The target was a nucleotidyltransferase substrate binding protein from Gammaproteobacteria.

Target sequence: MIDYSDFENSLKNLQRYHEAYKGGKHLADSNDLEELAQMGLIQSFEVCYETILKALRRHLTEDLGVTDPGNGAKLMFRTAGDNGLLSKNLDRWLNYVDARNTTSHDYSLEKLLYVLELIPKFIADAIELYQAVTGIEWES

Starting minibinder sequence: DDDDDIVDIFVFAVLNSKHREKIFKLVEKVVNALSDGIIDKIIDKLVDKADDDDDDDSEPIKEFIKLIRYLEKKKKQ

Predicted complex (target, then binder):
Amino acid sequence: MIDYSDFENSLKNLQRYHEAYKGGKHLADSNDLEELAQMGLIQSFEVCYETILKALRRHLTEDLGVTDPGNGAKLMFRTAGDNGLLSKNLDRWLNYVDARNTTSHDYSLEKLLYVLELIPKFIADAIELYQAVTGIEWES
Amino acid sequence: DDDDDIVDIFVFAVLNSKHREKIFKLVEKVVNALSDGIIDKIIDKLVDKADDDDDDDSEPIKEFIKLIRYLEKKKKQ
């Protein structure tokens, strides 16, 4: 049986931190605190993304019997889509792959804000994926 | 609740090791601006995080605890 706890916990953390970031309207009183929070929120996205890749690869190979789910993240998500795990959201998942690659290097303010805008959509799509691979309803 | 959100955001953000030099500078500025009560809550939360993990991932957390304690003492002088 696949252990999905890292996926679940990192997604709960990302969701909680995103809500804290949105609720902290006094962050605008300190540019340094807001910048620090944005860096941390992007890191939480990175952690959650990596736990998803790990869990998805195991689900495809161990539960669905896929012999070769693909080398690299985009091929793996295409394989997941072929197996009905992504609903009609494959294009968004490919965008998240590109967003994750952007966060691997130094990035401009424009790239930072773009990734931050994707995070709420990523959370919603990750919840759907969690339910698809585990069969467990998301309750947070 | 605003204080708890600030604590959670700070703790969460401090764990971003990929930008350590930049995070160090930001932590110094933010600690100087925060109240001692909030800084104490941040330290308590980081200590709890380091103890709960009980593995190799706790070393970066311990480094930040040391830094924040140093900055808090420097601020009081």

All structures and binding outcomes described here were predicted by a model, and none was measured.

The predicted effect of p.Leu15Ile on binding, judged against the starting design, was neutral. Leu15, in the binder's first helix, only grazed the target's Gln43, and isoleucine made no consistent contact. Binder Asn16 also stopped resting against Gln43. Position 15 apparently contributed little with either side chain, and the starting design remained the current lead.

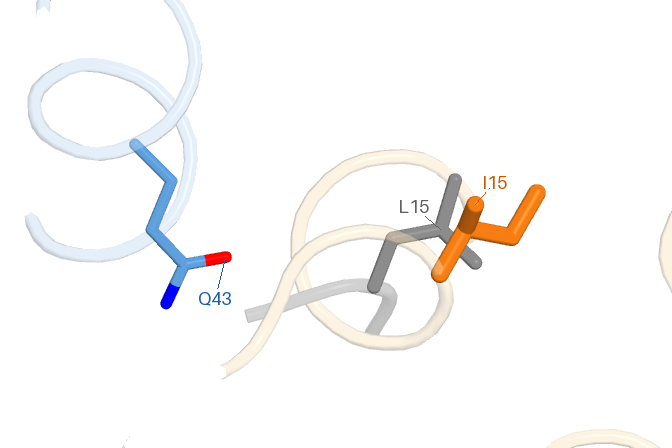
The swap p.Leu15Ile near target Gln43, with the old side chain in gray, the new one in orange and target residues in blue. Dashes in these pictures mark polar contacts in a single prediction; the text counts only contacts that most of the models share.

For binding to the target, p.Leu26Phe was predicted to be detrimental. Leu26, in the binder's second helix, had lain against the target's Asp32, Glu35 and Leu36. With phenylalanine, the model could not place the binder reliably. A rigid aromatic ring may have fitted this surface less well than leucine, and the swap was dropped.

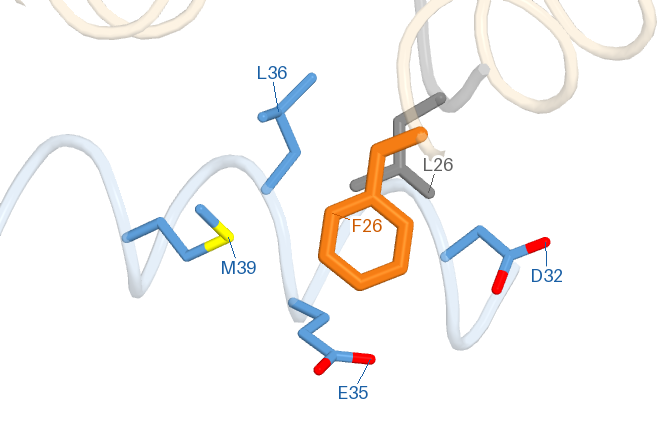
The swap p.Leu26Phe beside target Asp32, Glu35, Leu36 and Met39.

With p.Asp2Thr present, the binder's grip was expected to stay about the same. Binder Asp2 had no steady partner, and threonine merely brushed the target's Gly24. Binder Asp5 gained contact with target Arg16, while binder Ile9 lost target Ala20. These shifts brought no net advantage, so the current lead stood.

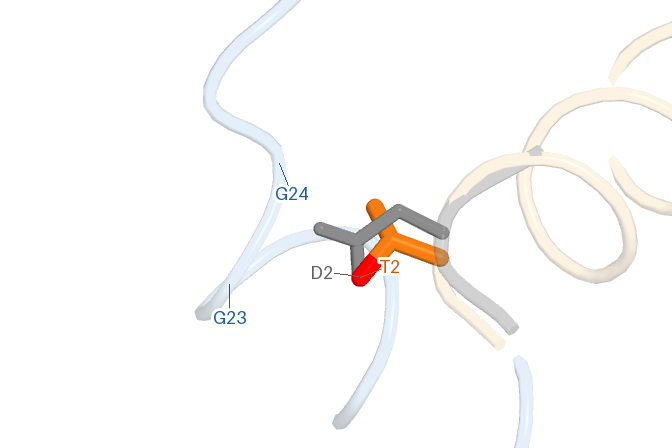
The swap p.Asp2Thr near target Gly23 and Gly24, with the old binder laid onto the new pose.

According to the model, p.Phe10Leu likely enhanced binding. Phe10, in the binder's first helix, had touched only the target's Leu36, whereas leucine also reached Leu33 and Ala37. Binder Asp5, Ile6 and Ile9 gained contacts with target Arg16, Ala20 and Gly40, respectively. The smaller, branched side chain probably let the helix settle more closely into this nonpolar patch. This design became the current lead.

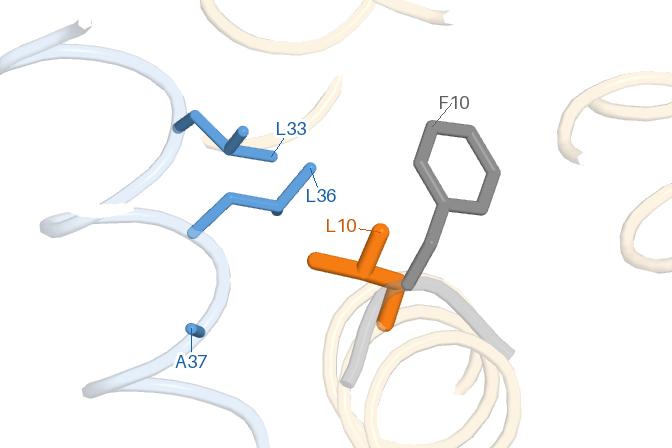
The swap p.Phe10Leu beside target Leu33, Leu36 and Ala37.

The combined effect of p.Asp8Ser, p.Ile9Leu and p.Ala33Ile was a large predicted improvement over the current lead. Binder Ser8 gave up aspartate's salt bridge with the target's Arg16 but stayed against Tyr17. Binder Leu9 kept isoleucine's contacts with target Tyr17, Ala37 and Gly40 and extended to Leu41. In the second helix, Ile33 rested on target Ser30, which alanine had hardly reached, while elsewhere binder Asp5 lost target Ala20. Fuller packing may explain the gain, although no single swap could be credited. All three were carried forward.

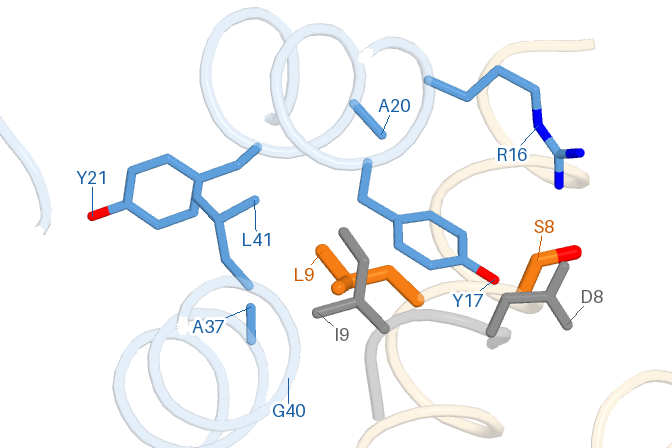
The swaps p.Ile9Leu and p.Asp8Ser among target Arg16, Tyr17, Ala37, Gly40 and Leu41.

For predicted binding, p.Val14Ile was beneficial. Neither side chain at this position in the first helix made steady contact with the target, and binder His19 lost its contact with target Tyr107. The contacts therefore did not explain the gain. The swap joined the current lead.

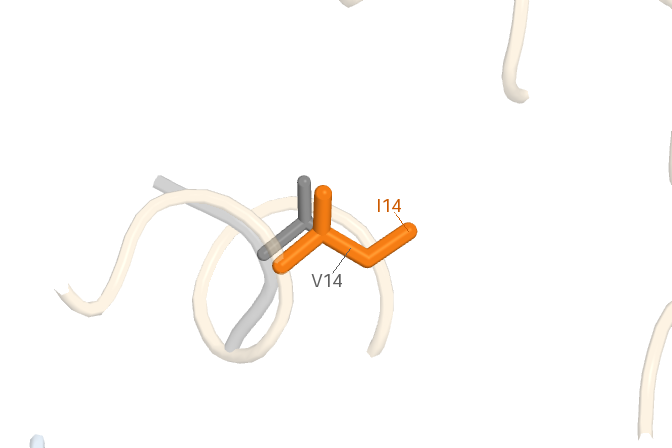
The swap p.Val14Ile, with no target residue close enough to be drawn.

With p.His19Asn, p.Lys22Arg and p.Val30Ile together, the modelled grip was essentially unchanged. In the binder's loop, Asn19 lost histidine's contact with target Met39 and only skimmed Asp106. Binder Arg22 preserved lysine's salt bridge with target Glu35 but also lost Met39, and binder Asn16 let go of target Gln43. Binder Ile30, like valine, lay against target Asp32 and Leu33. Keeping the charge at 22 and the nonpolar character at 30 may have made the set tolerable, but it was not adopted.

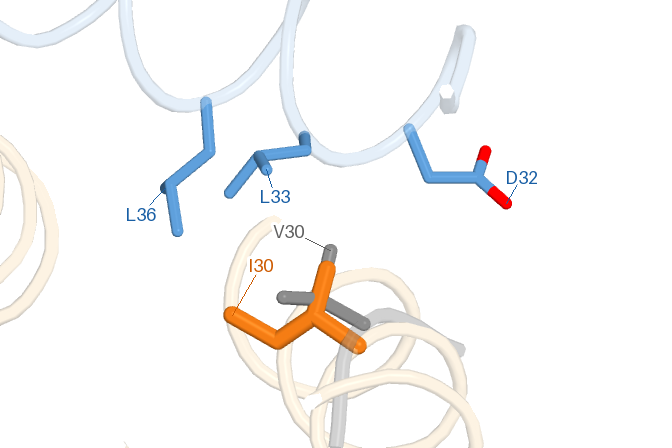
The swap p.Val30Ile beside target Asp32, Leu33 and Leu36.

The model suggested that p.Ile6Leu had little effect on binding. Binder Ile6 had sat against the target's Ala20 and Leu27, and leucine leaned on His26 instead. One contact surface seemed to serve about as well as the other, and the current lead kept isoleucine.

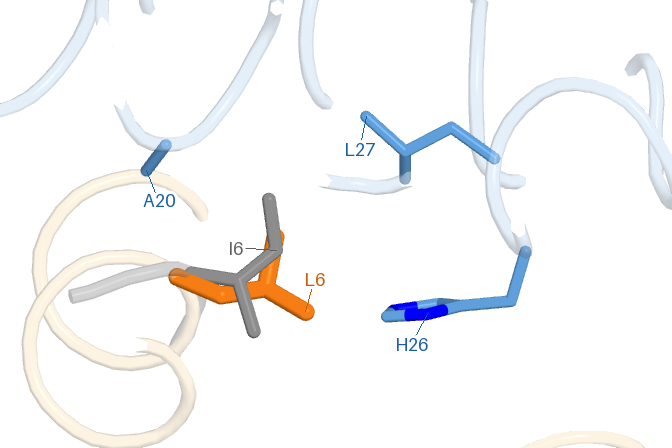
The swap p.Ile6Leu near target Ala20, His26 and Leu27.

The effect of p.Ile23Leu, judged against the current lead, was a reduction in predicted binding. Ile23, in the binder's second helix, had nestled against the target's Leu36 and Met39, which leucine scarcely reached. Binder Lys22 also lost Met39, and binder Asn16 lost its hydrogen bond to target Gln43, although binder Ser17 formed a backbone bond there. Because these side chains are isomers, shape probably mattered: isoleucine branches nearer the backbone. The swap was discarded.

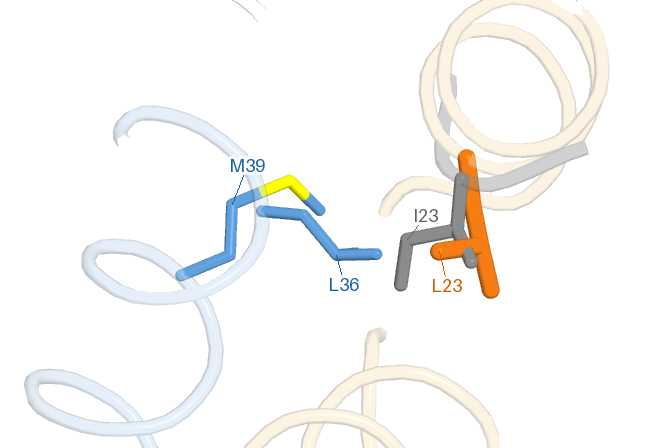
The swap p.Ile23Leu beside target Leu36 and Met39.

For binding, p.Phe12Leu was computed to be neutral. Binder Phe12 had covered the target's Tyr17, Gly40, Gln43 and Ser44 and made a backbone hydrogen bond with Gln43. Leucine lost that bond and the Gly40 contact but kept the rest, while binder Ala13 gained target Met39. An aromatic ring thus seemed dispensable here, though the current lead retained it.

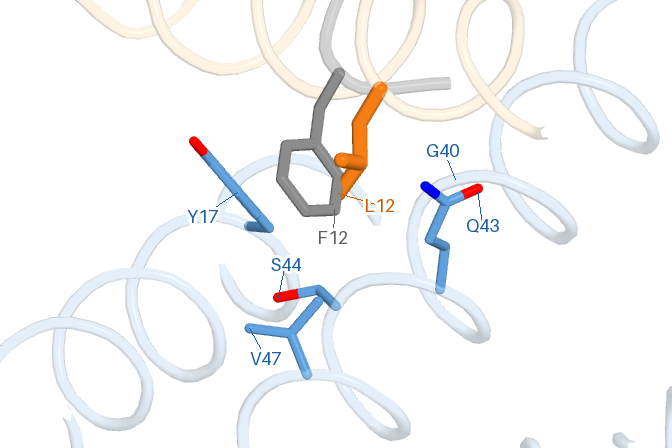
The swap p.Phe12Leu beside target Tyr17, Gly40, Gln43 and Ser44.

Once p.Leu9Asn was present, the binder's hold was predicted to loosen greatly. Binder Leu9 had filled the space among the target's Tyr17, Ala37, Gly40 and Leu41, and with asparagine no dependable arrangement of the complex emerged. Asparagine is close to leucine in size, but its amide is costly to bury without hydrogen bond partners, a likely problem in this largely nonpolar site. Leucine stayed.

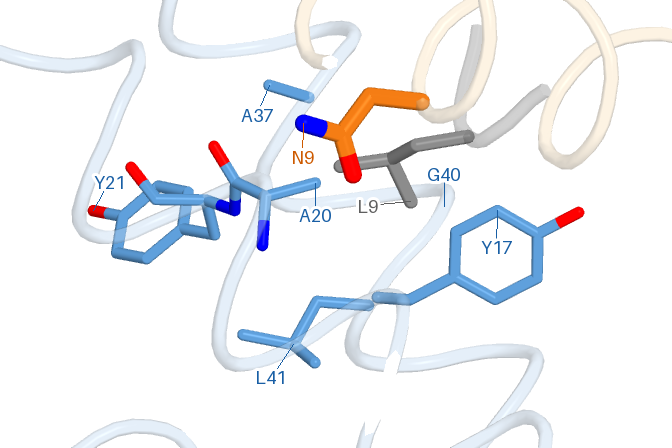
The swap p.Leu9Asn among target Tyr17, Ala37, Gly40 and Leu41.

By the model's account, p.Phe12Leu, p.Ala13Phe and p.Asn16Ser together likely diminished binding severely. The binder's position became uncertain, so new contacts could not be assigned. Previously, binder Ala13 had sat against target Leu36, and binder Phe12 and Asn16 had hydrogen bonded with target Gln43. Since Leu12 alone had been tolerated, crowding at 13 or the shorter side chain at 16 was the likelier cause, but the two could not be separated. The design was set aside.

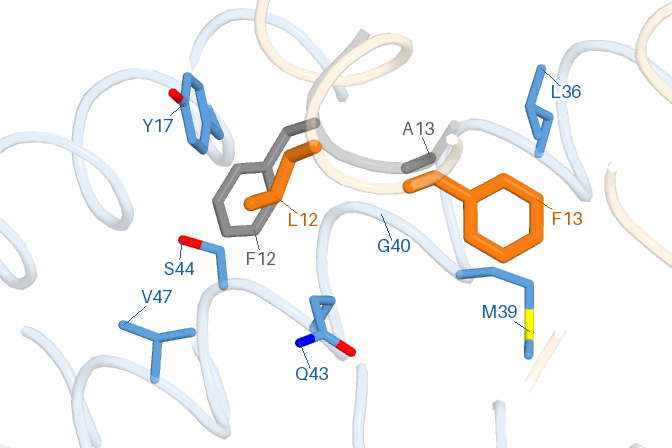
The swaps p.Phe12Leu and p.Ala13Phe near target Tyr17, Leu36, Met39 and Gln43.

The computed effect of p.Leu26Trp was a large reduction in binding. Tryptophan kept leucine's contacts with the target's Glu35 and Leu36, added a hydrogen bond to Glu35 and reached Met39, but left Asp32. Meanwhile, binder Lys22 lost both its salt bridge with Glu35 and its contact with Met39, and binder Asn16 lost its bond to target Gln43. As with phenylalanine, the ring was probably too bulky, here gaining contacts at a neighbour's expense. The current lead was unchanged.

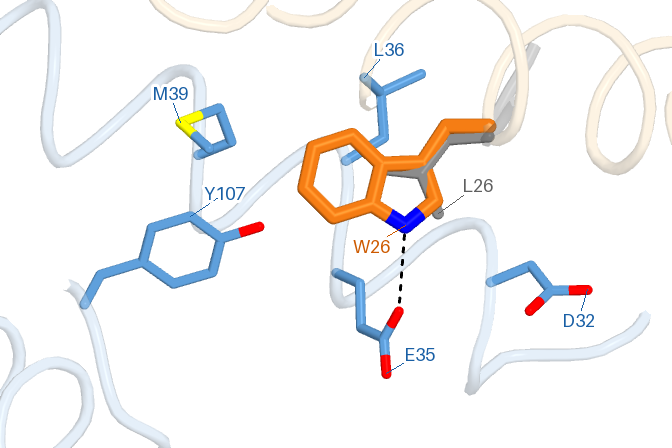
The swap p.Leu26Trp beside target Asp32, Glu35, Leu36 and Met39.

For binding to the target, p.Val30Asn was predicted to be strongly detrimental. Binder Val30 had rested against the target's Asp32 and Leu33. Asparagine still touched Leu33 and formed hydrogen bonds with target Ser30 and Asp32, while binder Lys29 gained a salt bridge with Asp32. However, binder Leu10 lost target Leu33. The new polar bonds, which compete with water, apparently could not repay the poorer nonpolar packing, and valine was kept.

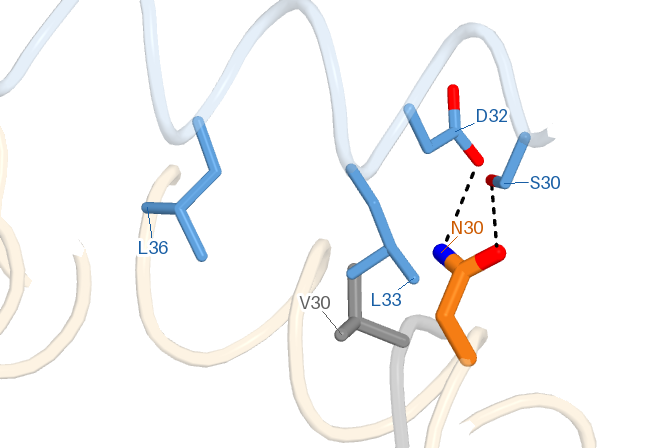
The swap p.Val30Asn beside target Ser30, Asp32, Leu33 and Leu36.

With p.His19Asn, p.Lys22Arg and p.Ile23Ala in place, the grip was expected to loosen. Binder Arg22 maintained the salt bridge with target Glu35, but Asn19 and Ala23 had no stable contacts, and all three positions lost target Met39. Binder Leu9 also lost target Leu41, and binder Asn16 its bond to target Gln43. The first two swaps had been tolerated alongside p.Val30Ile, which suggested, without proving, that alanine was too short to replace Ile23. None was kept.

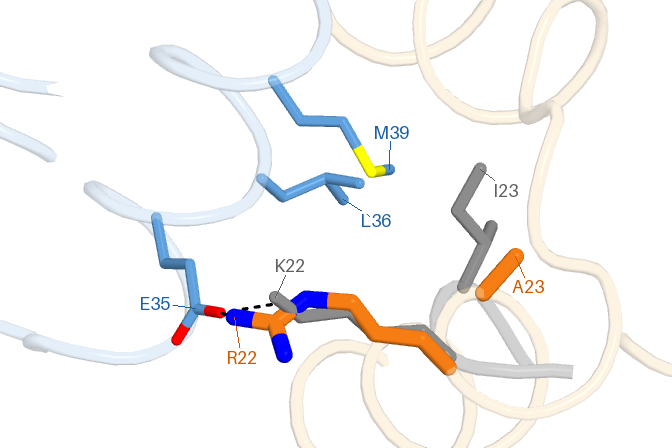
The swaps p.Lys22Arg and p.Ile23Ala beside target Glu35, Leu36 and Met39.

The model indicated that p.Ile23Ser likely weakened binding. Serine lost isoleucine's contact with the target's Leu36 and only grazed Met39, which binder His19 no longer touched. Binder Asn16 parted from target Gln43, and binder Ser17 made a backbone hydrogen bond there instead. A small polar side chain presumably left this greasy patch poorly covered, so the current lead stood.

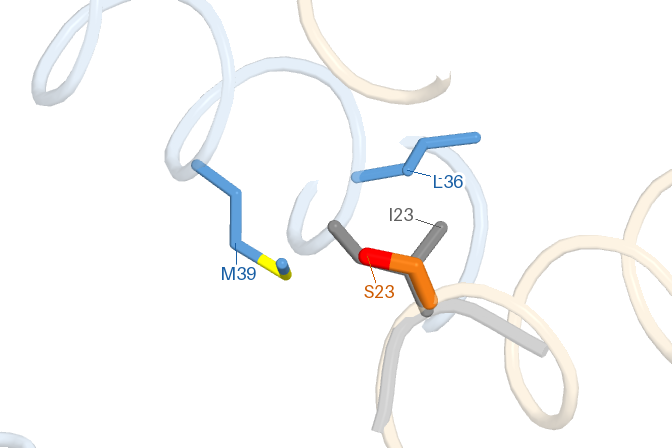
The swap p.Ile23Ser beside target Leu36 and Met39.

The joint effect of p.Leu9Phe, p.Ile23Phe and p.Leu34Met was a steep fall in predicted binding. The model found no trustworthy placement for the binder. The swaps had replaced Leu9 in the site around target Ala37, Ile23 against target Leu36 and Met39, and the loop residue Leu34 against target Leu33. The rings may have overfilled closely fitted sites, but no individual swap could be blamed. The design was rejected.

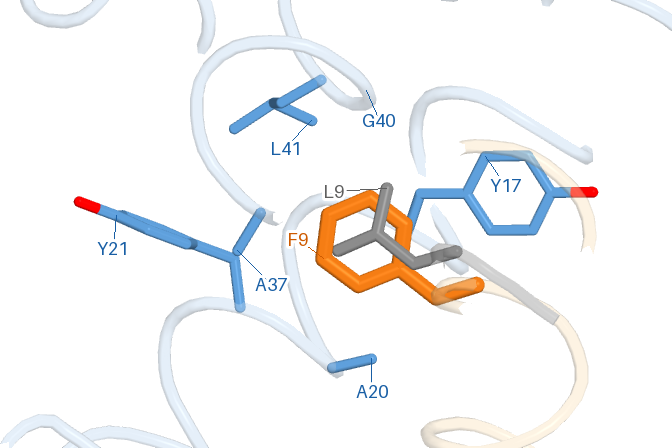
The swap p.Leu9Phe among target Tyr17, Ala37, Gly40 and Leu41.

For modelled binding, p.Asp3Glu, p.Leu9Glu and p.Phe12Gly together were highly detrimental. Binder Asp3 had hydrogen bonded to target His26, and binder Leu9 and Phe12 had shared the surface around target Tyr17 and Gly40. After the swaps, the complex could not be modelled with confidence. Burying a charge at 9 and replacing a large side chain with helix-weakening glycine at 12 were both plausible causes, though neither was isolated. The current lead remained.

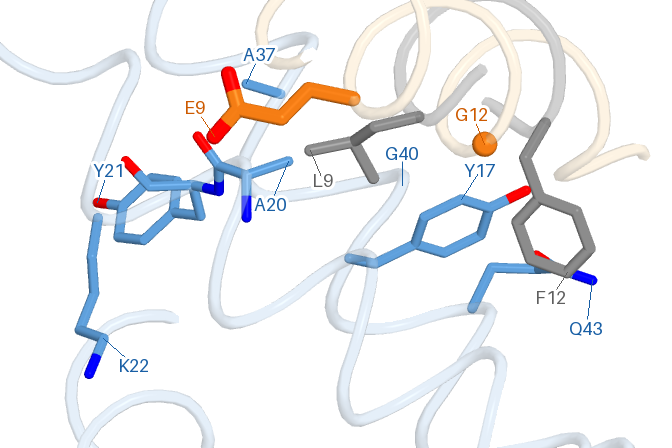
The swaps p.Leu9Glu and p.Phe12Gly near target Tyr17, Ala37, Gly40 and Gln43.

When p.Ile23Pro was present, the predicted hold loosened sharply. Proline lost the target's Leu36 and made only slight contact with Met39. The disturbance spread, with binder Leu9 losing target Leu41 and binder Asn16 losing target Gln43. Proline lacks the backbone amide hydrogen used in helical bonding, so it may have distorted the second helix as well as covering the patch poorly. The swap was not retained.

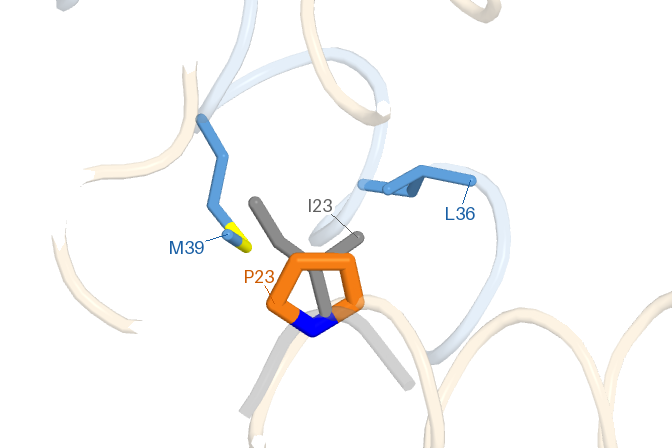
The swap p.Ile23Pro beside target Leu36 and Met39.

The best design overall carried p.Asp8Ser, p.Ile9Leu, p.Phe10Leu, p.Val14Ile and p.Ala33Ile. It was predicted to bind far better than the starting design, with a confidently modelled interface.

Its sequence was: DDDDDIVSLLVFAILNSKHREKIFKLVEKVVNILSDGIIDKIIDKLVDKADDDDDDDSEPIKEFIKLIRYLEKKKKQ

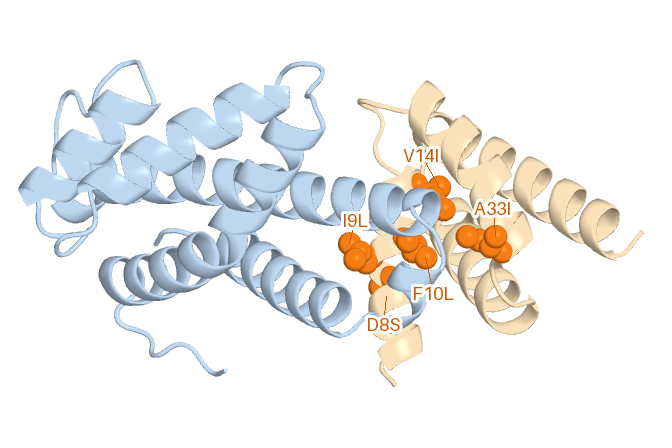
The whole final complex, with the target in pale blue, the binder in pale orange and the side chains that differ from the start as orange spheres.

Against this target, the predictions favored closely fitted aliphatic side chains on two binder helices. On the first, they favored Leu9 among the target's Tyr17, Ala37, Gly40 and Leu41, and Leu10 against its Leu33, Leu36 and Ala37. Binder position 12 accepted phenylalanine or leucine, and position 6 isoleucine or leucine. On the second helix, they favored Ile23 against target Leu36 and Met39, Leu26 against target Asp32, Glu35 and Leu36, and a branched nonpolar residue at 30 against target Leu33. Ser8 and Ile33 arrived with Leu9, so their separate value was unknown, and Ile14 helped without steady target contact.

Polar links surrounded this core in the best model: binder Asp3 to target His26, Asp5 to Arg16, Asn16 to Gln43, Lys18 to Glu46 and Lys22 to Glu35. None was shown to be essential alone. The predictions disfavored polar side chains at binder positions 9 and 30, aromatic rings at 10 and 26, and smaller, differently branched or helix-breaking replacements for Ile23. Added hydrogen bonds did not rescue designs that disturbed the nonpolar fit.